The target is a HigA family addiction module antidote protein from a Rhodospirillaceae bacterium. Its site is a patch of helices and loops where hydrophobic side chains lie beside exposed backbone.

Target sequence: MPALKPGAHPGQVLDSEFMRPFGLSRAALADAIKVPPSRIGAIVRGERRITAETAMRLSRHLCTTEEFWLRLQAAHDLTKAKAAFGKQVNAQVKPRRTSTREGGPAPEQA

Starting nanobody: QVQLQESGGGLVQAGGSLRLSCAASGSTSSIRISGWYRQAPGKEREFVAGITSGGKPNYADSVKGRFTISRDNDTVYLQMNSLKPEDTAVYYCAAMAVLSSLRGEYKHYWGQGTQVTVSS

Folding the sequences together gives this model.
């Protein structure tokens, strides 16, 4: 099966890589992790983020870490933010210099 | 990497039973979900049964009550009872592994398949 591109909504990863390949319906997953089926539906459709509480429930049932889901969510959020605000942020905020300049203060010993 | 090898297929009369095995080797501790698919000639590959590493099974409606998926260490089994001619297919073992939780990396693995033929 083809891998999803980086920054995909974690609900798409949940559906296409965990649920569908192994016959796990939205209703069955919701029952297994004790959440309303509408929550799973919204997550899978990309309409709801995976919160830390939902990540705890998913990780316990699917035998992943909680961090697996949260890092997918963070990657997605950042991808969206770059698309929406990247040019604006680059125009408005200058990088802080990590050194004073190429020639810096003249090295006194060197 | 994970390698999957099916065994236990064969020819059986309708109403009979077969037990399929899927032996996993390699980095098997990364496997989170295992399962079985089947593909009959001219049809799309379809889900049969799945099981999490925690042991929770689920089944396609067409096999509920007749098939049982189970696991023992790195081997996943499919007990097929009350077999019907429409169960005739190549059966594939599948696994999903999480390679890196920090990077959100996962991979699906497939076996080569084992033929099950149910004669009427």
């Amino acid at each position: 099966m083809p891998a999803l591109k980086p920054g995909a909504h974690p609900g798409q990863v949940l559906d296409s890589e965990f649920m569908r390949p192994f016959g796990l319906s939205r209703a069955a997953l919701a029952d297994a992790i004790k959440v309303p089926p509408s929550r799973i539906g919204a997550i899978v459709r990309g309409e709801r983020r995976i919160t830390a509480e939902t990540a705890m429930r998913l990780s316990r049932h699917l035998c992943t870490t909680e961090e697996f889901w949260l890092r997918l969510q963070a990657a997605h959020d950042l991808t969206k933010a770059k698309a929406a605000f990247g040019k604006q942020v680059n125009a408005q905020v200058k990088p802080r210099r990590t050194s004073t300049r190429e020639g810096g203060p003249a090295p006194e010993q060197a | 990497q994970v390698q999957l090898q099916e065994s236990g297929g064969g020819l059986v009369q309708a109403g009979g039973s077969l037990r399929l095995s899927c032996a996993a080797s390699g980095s098997t501790s990364s496997i989170r979900i295992s399962g079985w698919y089947r593909q009959a000639p001219g049809k799309e590959r379809e889900f049969v049964a799945g099981i999490t590493s925690g042991g929770k099974p689920n089944y396609a409606d067409s096999v509920k009550g007749r098939f049982t998926i189970s696991r023992d260490n790195d081997t996943v089994y499919l007990q097929m009872n009350s077999l019907k001619p429409e169960d005739t297919a190549v059966y594939y073992c599948a696994a999903m592994a999480v390679l890196s939780s920090l990077r959100g990396e996962y991979k699906h693995y497939w076996g080569q398949g084992t033929q099950v033929t149910v004669s009427s």

Every structure and binding effect here is predicted, and nothing has been measured. Residues are numbered sequentially along each chain, not by an antibody scheme.

At the start, binder I33 and M96 rest on target F18 and F22, while binder V98, S101 and Y106 gather at target F68. Each candidate is built on and compared with the reference, the best design so far.

The first candidate swaps S to R at position 53 in CDR2 and H to L at position 108 in CDR3. The serine grazes target C63, while the histidine hydrogen-bonds to target E17 and lies against P21. In the prediction, this variant behaves as a compromised binder. No reliable pose emerges, so contacts cannot say which swap is responsible.

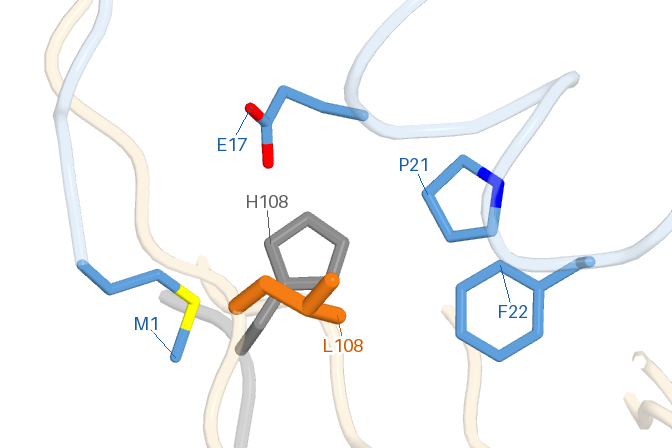
H to L at position 108 near target E17, P21 and F22, with the old side chain gray, the new one orange and target residues blue. Only one of the repeated predictions is pictured each time, with dashes for its possible hydrogen bonds; the text goes by what most predictions agree on, which may be fewer bonds.

Next is L to Y at position 102 in CDR3, where leucine leans on target R71. The swap gives a predicted affinity that is roughly conserved, and the reference stays. Tyrosine keeps the contact and adds a backbone hydrogen bond to R71, apparently to little benefit.

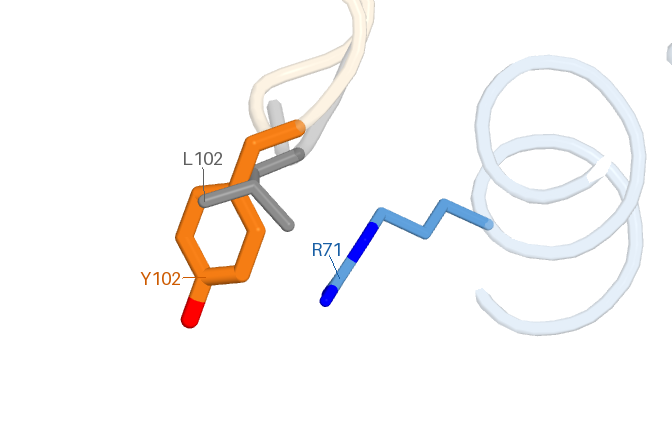
L to Y at position 102, beside target R71.

R to A at position 32 in CDR1 comes with G to V at position 104 in CDR3. The arginine hydrogen-bonds to the backbone of target C63, and the glycine just reaches target F68 and L72. When both swaps are introduced, predicted binding improves greatly, and this becomes the reference.

Alanine nestles against target F18 and L62, and valine covers target F68, R71 and L72. Binder T52 also gains contact with target L24 and a hydrogen bond to H61. Trimming one side chain may let the binder sit closer while enlarging the other fills a hydrophobic gap, but their contributions cannot be separated.

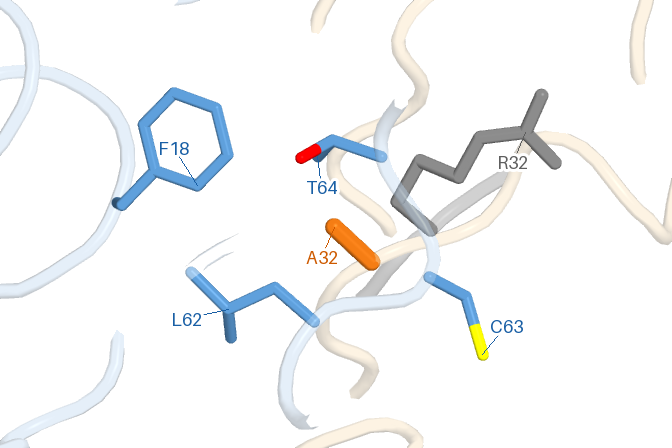
R to A at position 32, with target F18, L62, C63 and T64.

G to T at position 50 changes a CDR2 residue that brushes target F22. As a result, much predicted affinity is lost, and the binder cannot be placed with confidence. Glycine has no side chain, so its faint contact may mark a space too tight for threonine.

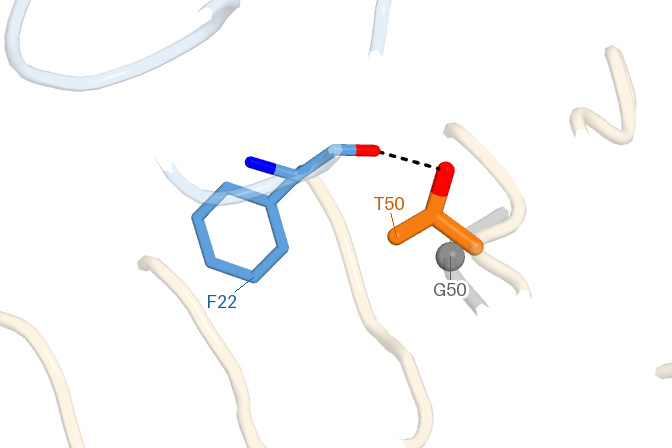
G to T at position 50, beside target F22.

Another candidate pairs G to I at position 35 in CDR1 with T to N at position 52 in CDR2. The glycine skims target F22; the threonine contacts target L24, H61 and L62 and hydrogen-bonds to H61. Per the model, the pair probably impairs recognition severely. There is no dependable pose, so crowding near F22 and a poorer fit at H61 both remain possible causes.

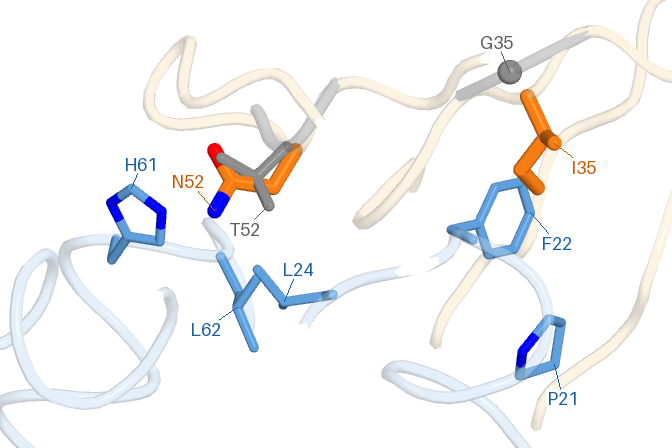
T to N at position 52 and G to I at position 35, overlaid on the reference pose with target P21, F22, L24, H61 and L62.

G to E at position 55 in CDR2 is tried with L to F at position 102. In the reference, these only graze target H61 and R71, respectively. The variant behaves in the model as a roughly equivalent binder and is not kept. Phenylalanine lies against R71, while glutamate finds no lasting partner, suggesting that both positions are peripheral.

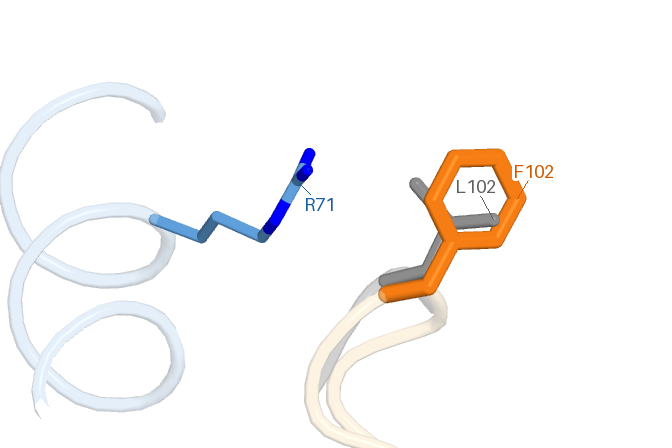
L to F at position 102, beside target R71.

S to R at position 53 returns, now with S to A at position 101 in CDR3. Binder S53 hydrogen-bonds to the backbone of target H61 and L62 and touches C63. Binder S101 hydrogen-bonds to target T65 and touches E67 and F68. The swaps give a computed affinity that is about conserved, so the reference stands. Arginine rests on target L62 and C63, and alanine on E67 and F68. The serines' hydrogen bonds seem dispensable here, or their loss is offset.

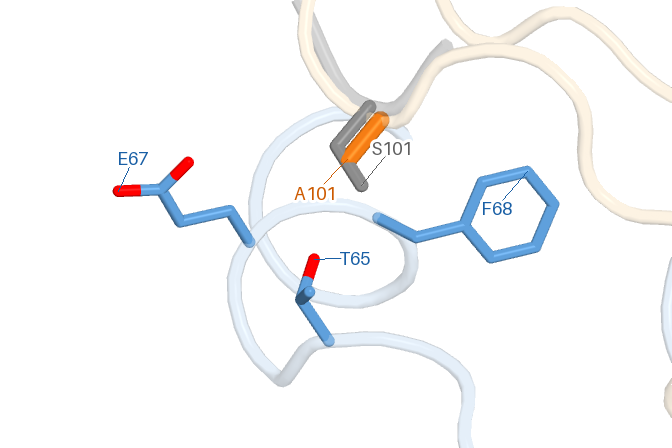
S to A at position 101, with target T65, E67 and F68.

Now take G to N at position 35 with N to V at position 58 in CDR2. The glycine lightly meets target F22, and the asparagine sits on target G23 and L24. With these introduced, predicted binding declines sharply, leaving no trustworthy pose. Both a hydrophobic and a polar replacement for binder G35 have now accompanied large losses, hinting at limited room, though neither is tested alone.

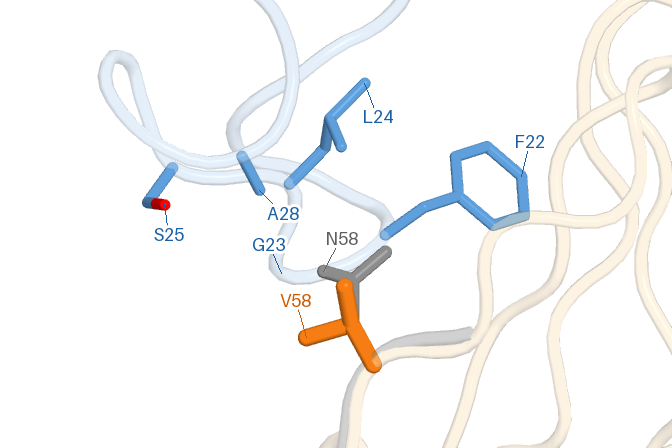
N to V at position 58, overlaid on the reference pose near target F22, G23 and L24.

A to P at position 95 alters a CDR3 residue in faint contact with target F22. The result is a large loss of predicted affinity. No credible pose is available to explain it, but proline restricts the backbone and removes an amide hydrogen, which could distort the base of the loop.

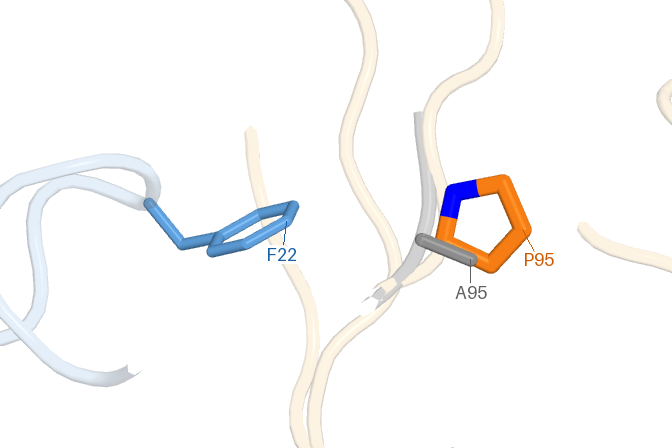
A to P at position 95, overlaid on the reference pose beside target F22.

A to Y at position 32 replaces the alanine lying against target F18 and L62. According to the model, this probably impairs recognition greatly. Tyrosine merely brushes target C63, and neighboring binder I33 loses F18 and L62 as well. The ring appears too large for the space alanine occupies.

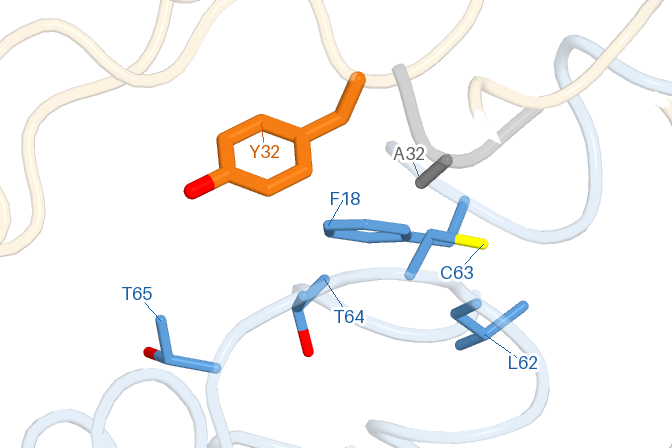
A to Y at position 32, near target F18, L62 and C63.

S to V at position 34 in CDR1 accompanies G to Y at position 54 in CDR2. The serine grazes target F22, and the glycine shares a backbone-to-backbone hydrogen bond with target H61. The variant behaves as a weaker binder in the prediction. Valine still scarcely reaches F22, while tyrosine trades the hydrogen bond for contact with target C63. Binder T52 and S53 also lose interactions, so a disturbed CDR2 is a plausible cause.

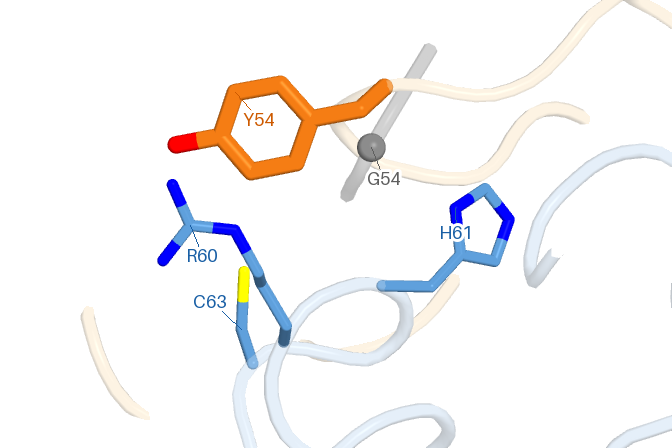
G to Y at position 54, with target R60, H61 and C63.

G to L at position 50 revisits the glycine beside target F22. Introduced into the binder, it gives a predicted affinity that is heavily compromised. Leucine does contact target F22, G23 and L24, but binder T52 loses L24 and binder H108 loses a hydrogen bond to target E17. As with threonine, added bulk probably disturbs the surrounding fit.

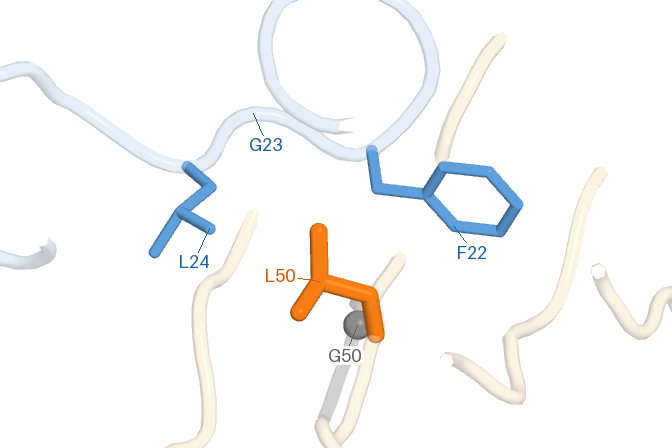
G to L at position 50, with target F22, G23 and L24.

N to S at position 58 shortens the side chain resting on target G23 and L24. When it is introduced, predicted binding improves, and the candidate becomes the reference. Serine stays against G23 and hydrogen-bonds to its backbone. A short hydroxyl side chain likely suits this loop, where the target's glycine leaves the main chain accessible.

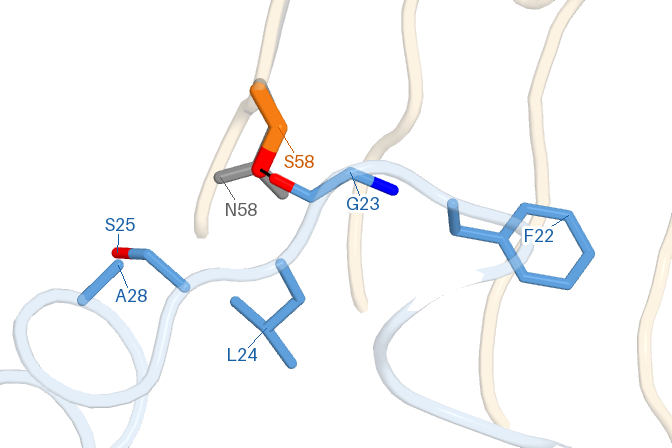
N to S at position 58, near target F22, G23 and L24.

S to Y at position 29 in CDR1 is combined with H to L at position 108. The serine skims target C63; the histidine touches target E17 and P21 and hydrogen-bonds to the E17 backbone. As a result of the pair, predicted affinity is gained, and both swaps enter the reference.

Leucine settles on target F22, while tyrosine has no consistent contact. Binder S30 gains a hydrogen bond to the backbone of target C63, and binder M96 and Y106 reach target E17 and F18, respectively. Better hydrophobic packing may be the reason, though neither swap is isolated. The same leucine was part of the first candidate's predicted loss, so the partner swap or the background evidently matters.

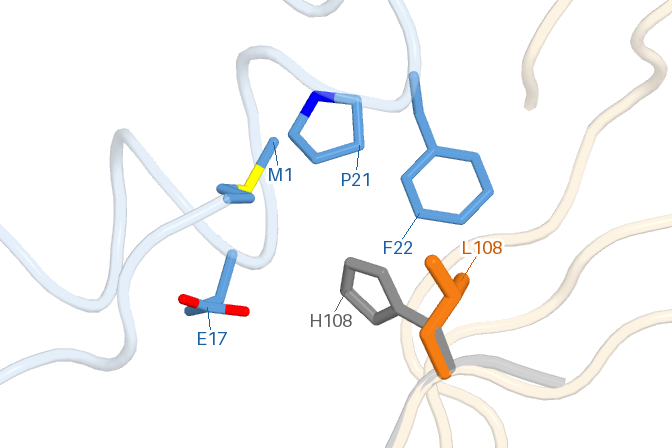
H to L at position 108, near target E17, P21 and F22.

V to A at position 104 trims the residue covering target F68, R71 and L72. Per the model, recognition probably remains intact, and the reference is unchanged. Alanine gives up R71 but keeps F68 and L72, which seems to be enough.

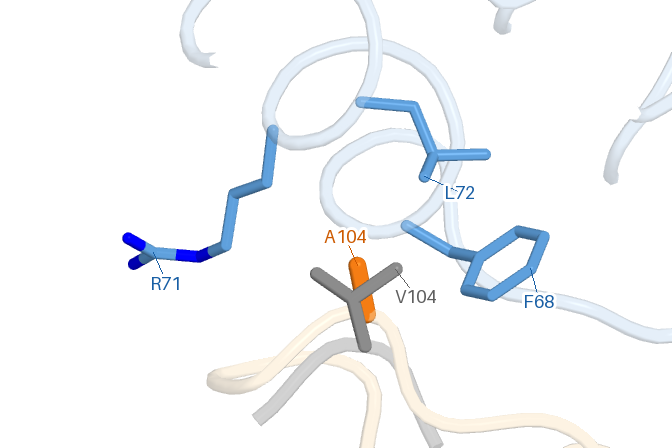
V to A at position 104, with target F68, R71 and L72.

A to N at position 32 and I to T at position 33 change adjacent CDR1 residues. The alanine contacts target F18 and L62, and the isoleucine target F22 and L24. The variant behaves as a much poorer binder in the model. Asparagine keeps F18 and hydrogen-bonds to the L62 backbone, while threonine keeps only F22. Burying polar groups in this hydrophobic patch probably costs more than the new bond repays.

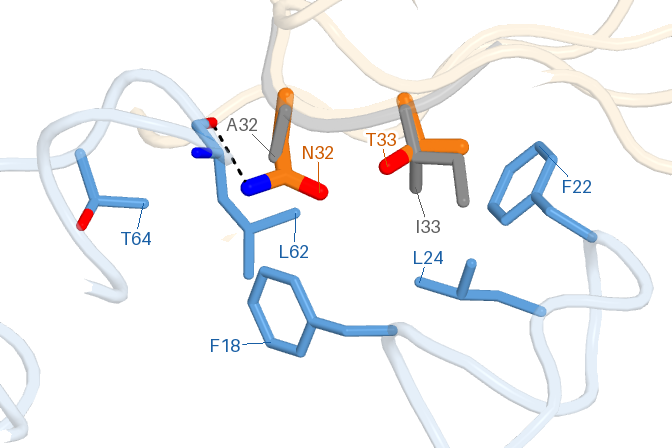
A to N at position 32 and I to T at position 33, near target F18, F22, L24 and L62.

S to M at position 34 joins V to L at position 104. The serine brushes target F22, and the valine lies across target F68, R71 and L72. Together they give a predicted affinity that is essentially conserved, and neither is carried forward. Methionine still hardly meets F22, while leucine keeps valine's contacts and adds target L4. Position 104 seems to accept aliphatic side chains of several sizes.

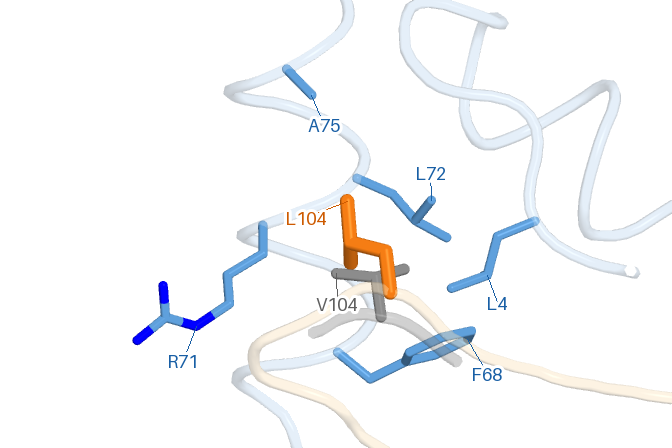
V to L at position 104, near target L4, F68, R71 and L72.

T to E at position 52 is paired with S to Y at position 53. The threonine fits against target L24, H61 and L62 and hydrogen-bonds to H61; the serine bonds to the target backbone from H61 to C63. With both introduced, predicted binding declines steeply. Glutamate retains L24 and the H61 bond but loses L62, and tyrosine simply rests on C63. Binder K56 also leaves target A28 and A32. Since arginine at position 53 was tolerated in one pairing, bulk there is an incomplete explanation, and partly burying glutamate's charge may contribute.

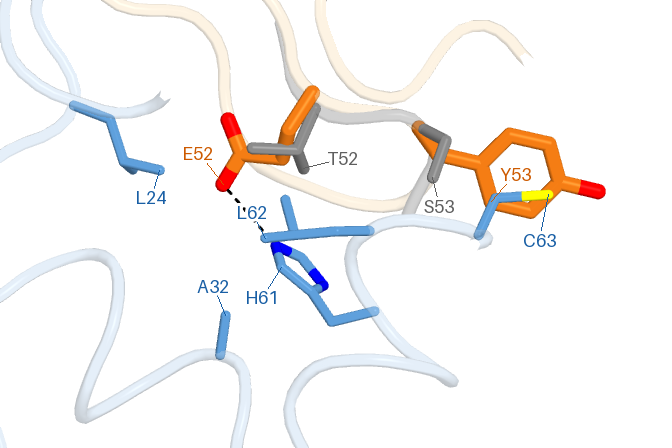
T to E at position 52 and S to Y at position 53, near target L24, H61, L62 and C63.

The best design overall carries S to Y at position 29, R to A at position 32, N to S at position 58, G to V at position 104 and H to L at position 108. It is predicted to bind far better than the start, through a confidently modelled interface.

Its sequence: QVQLQESGGGLVQAGGSLRLSCAASGSTYSIAISGWYRQAPGKEREFVAGITSGGKPSYADSVKGRFTISRDNDTVYLQMNSLKPEDTAVYYCAAMAVLSSLRVEYKLYWGQGTQVTVSS

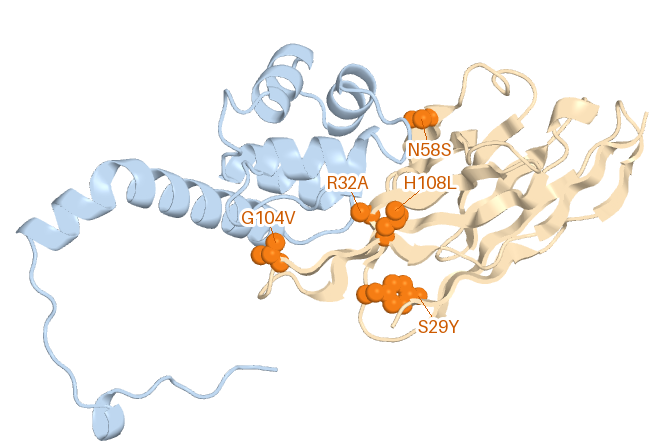
The whole final complex, with the target pale blue, the binder pale orange and side chains that differ from the start as orange spheres.

For this target, the predictions favor a hydrophobic center. Binder A32, I33, F47, M96 and L108 cover the patch around target F18 and F22, and binder V98, V104 and Y106 surround target F68. Position 32 does best small and nonpolar, whereas position 104 accepts alanine, valine or leucine. Around that center, the predictions favor small residues that hydrogen-bond to the target: binder T52, S53 and G54 along target H61 to C63, binder S30 at target C63, and binder S58 at target G23. Binder positions 55, 101 and 102 appear more forgiving.

They argue against bulk at binder positions 32 and 50 and proline at 95. Less certainly, because the swaps come in pairs, they also argue against replacing binder G35, T52 or G54, or making positions 32 and 33 polar.